Design review of a nanobody against a Lokiarchaeota gelsolin-like protein

The starting design is a 121-residue nanobody that sets all three CDR loops against a gelsolin-like domain-containing protein from a Candidatus Lokiarchaeota archaeon. All structures and effects on binding here are computed estimates, not measurements.

Starting design: QVQLVESGGGVVQPGRSLRLSCAASGFTLSSYNMGWYRQAPGKQRELVASISSVFDTTYYADSVKGRFTISRDNSKNTMYLQMNSLKPEDTAVYYCAKGIFGRSSPIEHVWGQGTQVTVSS

Target: MSMLEKQFLLFKIEEENEDFVEIEVEDGPIHMLLDKFFIFIIVDPEEKKIWIWHGENASIRKKFIAAQKAPEIRDNYGVDFKITAIDEGSEPSEFKKLVGL

The predicted pose of the binder on its target:
Amino acid sequence: MSMLEKQFLLFKIEEENEDFVEIEVEDGPIHMLLDKFFIFIIVDPEEKKIWIWHGENASIRKKFIAAQKAPEIRDNYGVDFKITAIDEGSEPSEFKKLVGL
Amino acid sequence: QVQLVESGGGVVQPGRSLRLSCAASGFTLSSYNMGWYRQAPGKQRELVASISSVFDTTYYADSVKGRFTISRDNSKNTMYLQMNSLKPEDTAVYYCAKGIFGRSSPIEHVWGQGTQVTVSS
């Protein structure tokens, strides 16, 4: 089992319910689960980071929901977690490594 | 209406090749993450290969890496799985799929009806 699969949580933003749903990471790299029409929240407990990844075609409403929900997710882990929002196509190298790129 | 139709399965001897096709209708195949799954009798469905529309990357299960190649032809709205050096353990029904797949969440996905591949001497 890869270290990435054991340590990370992945959430997808649901526009209809204005909420999020946890996605179980399969035996593949996380980047294969990311979809350009959605926004995903990835929690990295080891580095104490929460990433909000914006798919290129994700709606403005999804971006708003993600901004509201990411702090709720952080509250389950601790105030010292840093929330960073990033866009498809502009991913930093740290994020690319995290999702298996 | 969104549809996926698999074809190209058959019975072949070990070491031979087959090419599976997945014709998509009702959506533009290149805009979505696409994948091939297989299910052998009595076993769980497993991801064999996938292609990310976001990162233009491919993924292969270890059991098929180096032998199988996923590709697509956007002009035909069709995805392919080239299967070389086939082994008896590759015997399964093969499905193409569109979407994001999770164990417990309502994830947008569509499956085809499947095409049988049988590798036997």

Numbering is sequential along each chain, and all mutations are in the nanobody. CDR1 rests Y32 on target F37, while N33 hydrogen-bonds to the backbone of target L34. CDR2 covers the helix carrying target H31 and M32, with V54 reaching target D35, K36, W53 and E88. CDR3 places I100 against target K12, D35, F38 and F40, and I107 against target I23.

The first candidate combines F55->M, Y59->N and F101->R. F55 lies against target H31, L34 and L101, Y59 against target P29 and M32, and F101 grazes target L33. The binding outlook is likely strongly negative. No reliable pose emerges; removing three aromatic rings may cost too much packing.

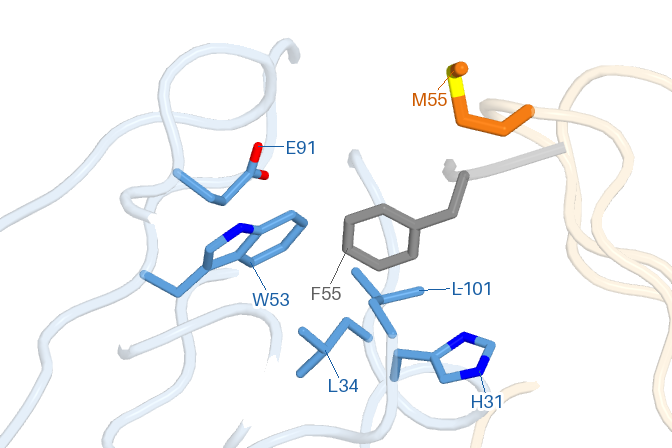
F55->M overlaid on the earlier pose near target H31, L34 and L101, with the old side chain gray, the new one orange and target residues blue. In every panel, a dashed line is a polar contact in that particular model; the text goes by what most predictions agree on, which may be fewer bonds.

S105->A changes a CDR3 serine with no steady target contact. My read is probably no real difference in predicted affinity, so the parent sequence stays. Alanine also finds no partner, though R103 now meets target E26.

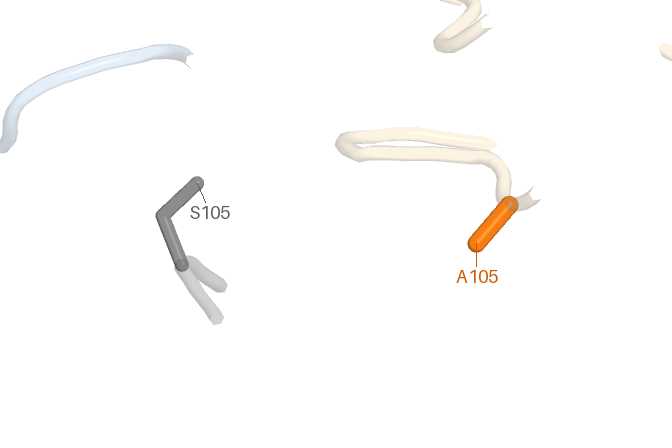
S105->A, with the old binder laid onto the new pose.

S31->D replaces a CDR1 serine that brushes target K36 and F37. The mutation is predicted to boost affinity and joins the parent sequence. D31 rests on target F37 and R103 meets target E26, while T57 loses its packing against target H31. An acid plausibly suits the neighboring positive charge of target K36.

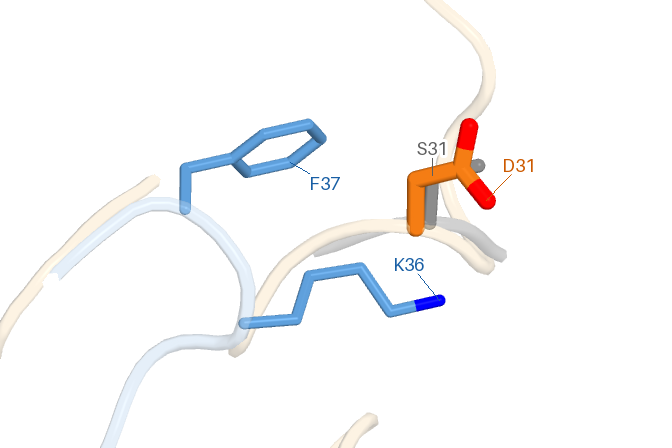
S31->D beside target K36 and F37.

Next come S53->G, F55->Y and P106->E. Only F55 has steady contacts, with target H31, L34 and L101. The binding outlook is likely positive, and all three carry forward. Y55 hydrogen-bonds to target W53 and E91, G53 skims target K36, and E106 touches target V21, though near the like charge of target E14. R103 adds a backbone hydrogen bond to target E24. The new bonds may help, but no mutation is isolated.

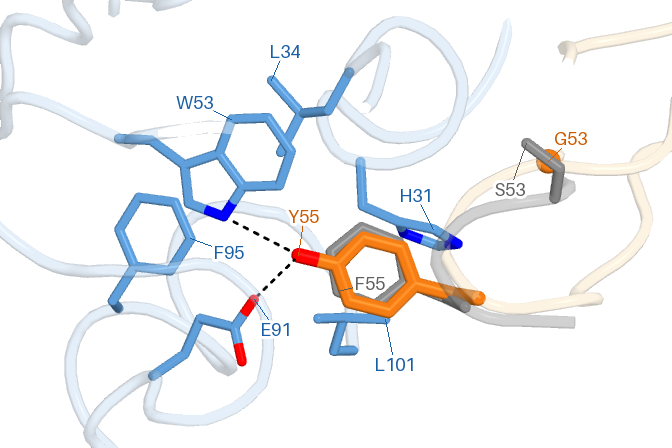
F55->Y and S53->G, with target H31, W53, E91 and L101.

Y32->M replaces the CDR1 ring lying on target F37. My read is probably no real change in modelled affinity, and Y32 stays. Methionine keeps the contact, suggesting that a flexible hydrophobic chain can do the same job.

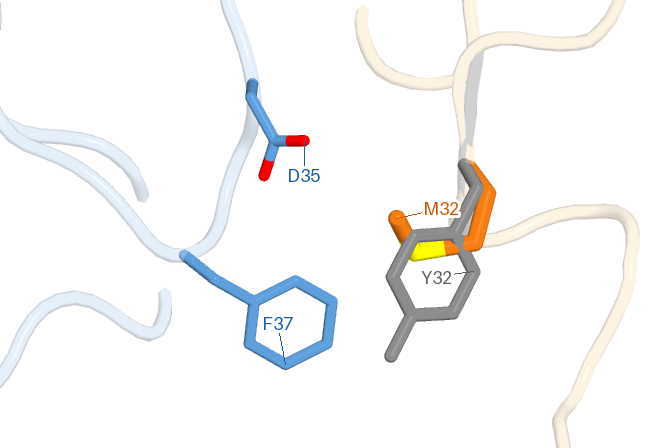
Y32->M beside target D35 and F37.

D31->S, G53->V and S104->G span all three loops. In the current parent, D31 touches target F37 and forms a salt bridge with target K36, G53 skims that lysine, and S104 contacts target I23. The mutations are predicted to compromise affinity severely. The salt bridge disappears, and neither V53 nor G104 holds a contact. These losses may add up, or valine may distort a turn that favors glycine.

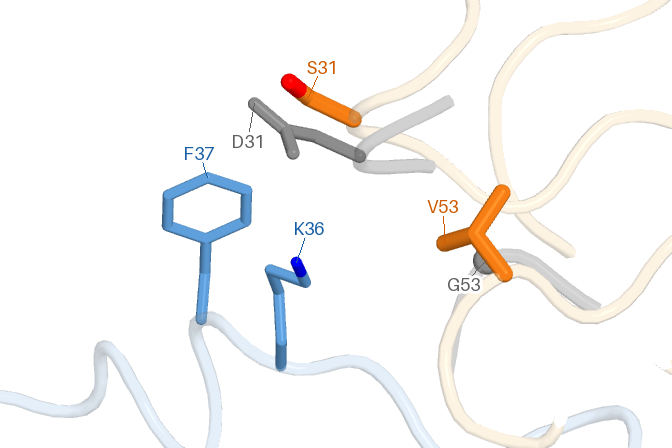
D31->S and G53->V, with target K36 and F37.

Y55->I replaces the ring that lies against target H31 and L101 and bonds to target W53 and E91. The binding outlook is likely strongly negative. The model cannot place this binder with confidence. Short, branched isoleucine probably cannot span the site, so hydrophobicity alone seems insufficient.

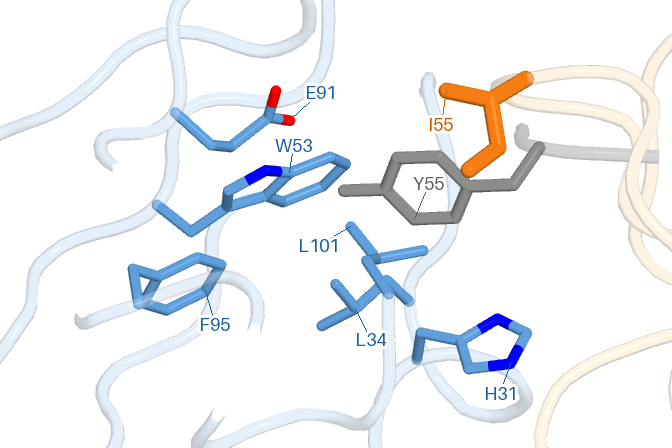
Y55->I among target H31, W53, E91 and L101.

Another candidate joins T57->L, R103->K and S104->I. T57 hydrogen-bonds to target H31, R103 pairs with target E26 and the backbone of target E24, and S104 touches target I23. My read is probably a large loss in predicted affinity. No dependable pose remains to explain it, though two small polar residues give way to bulkier hydrophobic ones.

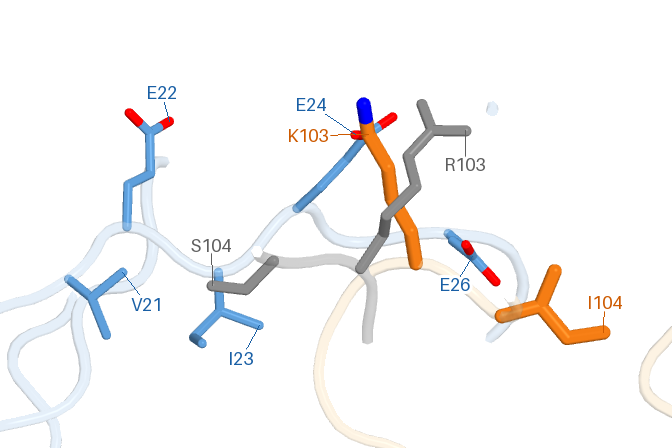
R103->K and S104->I near target I23, E24 and E26.

S52->D, F101->Y and G102->Y alter a serine resting on target M32 and two CDR3 residues grazing target L33, with G102 also near target I23 and E24. The mutations are expected to compromise affinity severely. The pose becomes uncertain. A ring at 102 may crowd the target, or the added acid may be unwelcome.

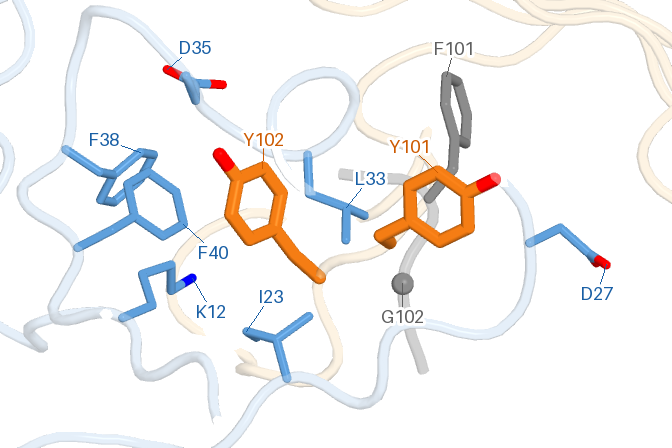
G102->Y and F101->Y overlaid on the earlier pose near target I23, L33 and F40.

S52->N changes that same neighbor of target M32 on its own. The binding outlook is likely neutral, and S52 stays. Asparagine keeps the contact and hydrogen-bonds to the backbone of target H31, M32 and L34, while Y59 bonds to target D27. The extra bonds may only repay the cost of shedding water.

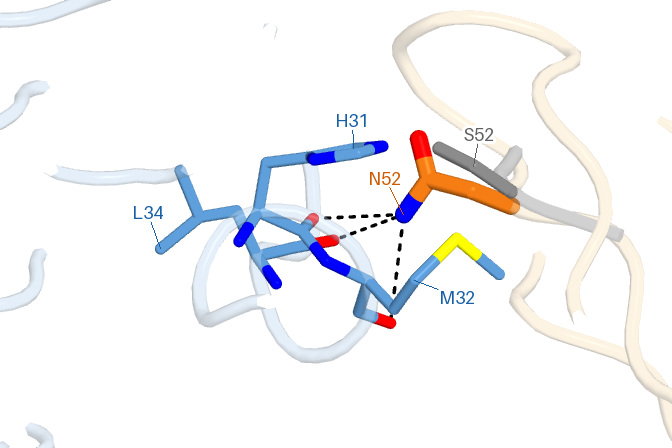
S52->N beside target H31, M32 and L34.

Y32->W, G53->N and Y55->F change the residues facing target F37, K36 and the W53/E91 pair, respectively. My read is probably a large loss in modelled affinity. W32 and N53 keep similar contacts, while F55 retains packing but loses the hydrogen bonds. The missing hydroxyl could matter, as could added bulk at 32 or 53.

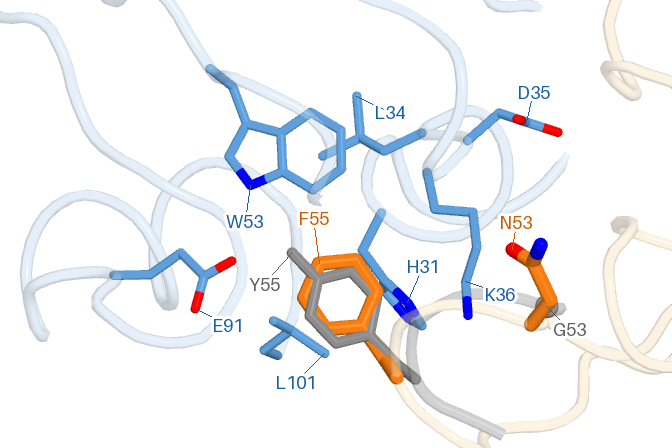
Y55->F and G53->N, with target K36, W53 and E91.

D31->E, Y32->W and S50->F alter the salt bridge to target K36, the packing on target F37 and a faint contact with target M32. The mutations are predicted to compromise affinity severely. E31 and W32 still touch target F37, but the bridge is gone, and F50 takes over target M32 from S52. Larger side chains may fit this surface poorly even when their charge is unchanged.

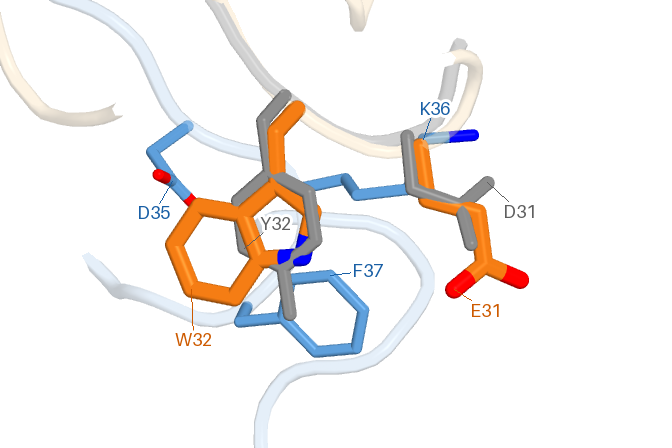
D31->E and Y32->W beside target D35, K36 and F37.

G102->A, S104->N and I107->K all lie in CDR3. G102 grazes target I23, E24 and L33, while the other two rest on target I23. The binding outlook is likely positive, and all three enter the parent sequence. N104 hydrogen-bonds to the backbone of target E22 and E24, A102 stays in light contact, and K107 has no steady partner. E108 gains a salt bridge with target K12 as R103 releases target E24. The new polar contacts plausibly outweigh those lost.

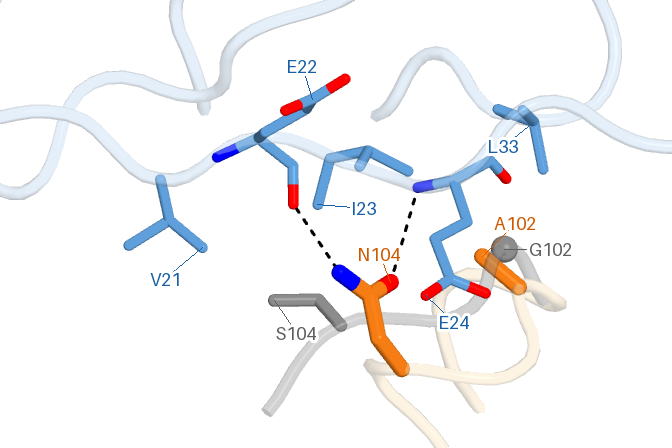
S104->N and G102->A near target E22, I23, E24 and L33.

Y55->E, I100->Y and A102->F change the ring bonded to target W53 and E91, the isoleucine on target L33, D35 and F40, and the alanine near target I23. My read is probably a large loss in predicted affinity. No pose is trustworthy. Repulsion between E55 and target E91 is a possible cause, as is crowding in CDR3.

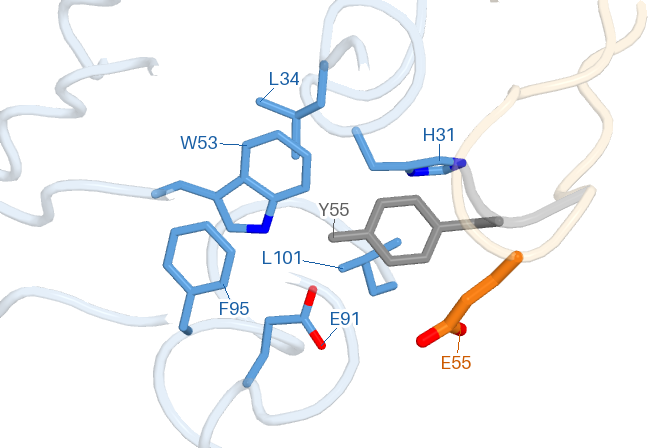
Y55->E among target H31, W53, E91 and L101.

S52->M, Y55->R and R103->L replace the partners of target M32, the W53/E91 pair and E26, respectively. The mutations are expected to compromise affinity severely. The binder finds no convincing placement, perhaps because it gives up both an aromatic anchor and a salt bridge.

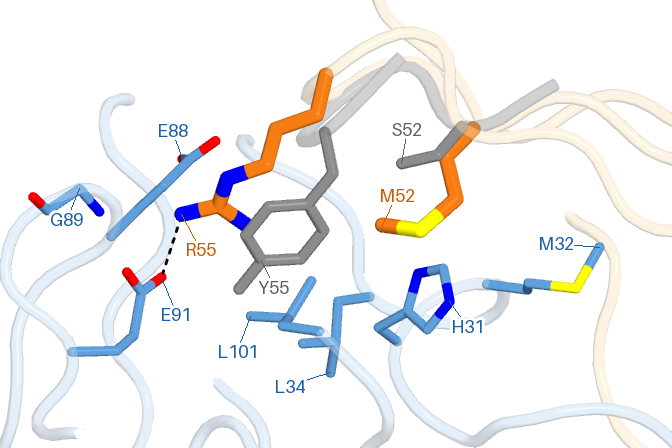
Y55->R and S52->M near target H31, M32 and E91.

D31->S, Y55->F and N104->S restore three starting residues, replacing side chains bonded to target K36, the W53/E91 pair and the E22/E24 backbone. The binding outlook is likely neutral, and the parent sequence stands. S31 rests on target K36, F55 lies against target H31, L34 and L101, and both S104 and the R103 backbone hydrogen-bond to target E24. These contacts may compensate. Neither the D31 salt bridge nor the Y55 hydroxyl appears essential here, which shifts suspicion for earlier losses toward accompanying mutations, such as those at 32 and 53.

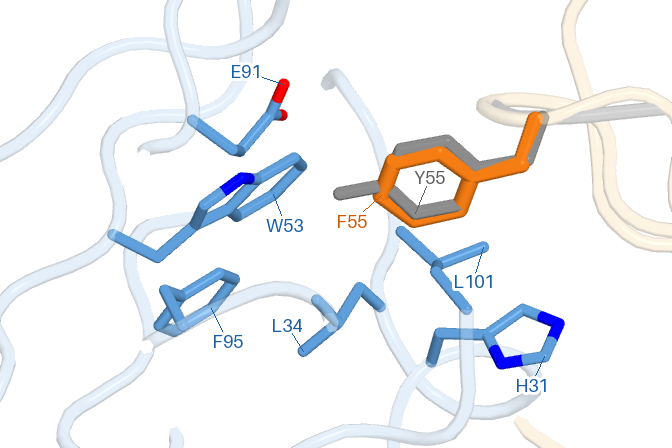
Y55->F among target H31, L34, W53, E91 and L101.

The best design overall carries S31->D, S53->G, F55->Y, G102->A, S104->N, P106->E and I107->K. It is predicted to bind far better than the start, with a confidently modelled interface.

Final design: QVQLVESGGGVVQPGRSLRLSCAASGFTLSDYNMGWYRQAPGKQRELVASISGVYDTTYYADSVKGRFTISRDNSKNTMYLQMNSLKPEDTAVYYCAKGIFARNSEKEHVWGQGTQVTVSS

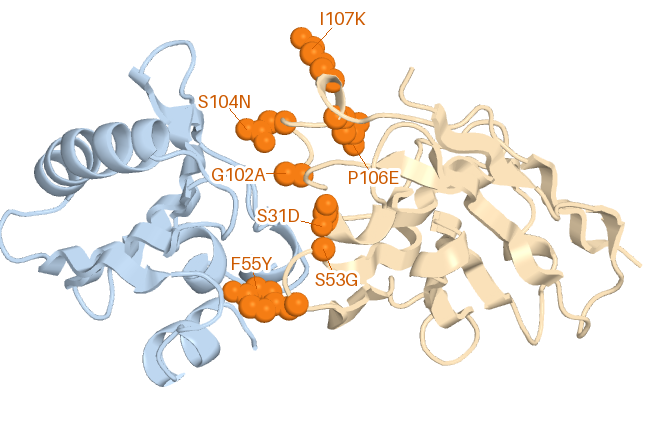
The final complex, with the target pale blue, the binder pale orange and side chains that differ from the start as orange spheres.

The predictions favor an aromatic ring at binder position 55, against target H31 and L101. Tyrosine adds hydrogen bonds and phenylalanine can serve, but every candidate with a nonaromatic residue there fares far worse. Around it, the favored design keeps N33 on the target backbone, V54 on target W53, T57 on target H31, Y59 on target M32 and I100 on target F40, although none is tested alone. Position 52 accepts serine or asparagine, and position 32 tyrosine or methionine.

The predictions also favor aspartate at 31 near target K36 and a polar CDR3, with R103 facing target E26, a small hydrogen-bonding residue at 104 beside target E24, and E108 facing target K12. They suggest keeping glycine at 53 and avoiding tryptophan at 32 or large rings at 50 and 102, though those cautions rest on combined mutations.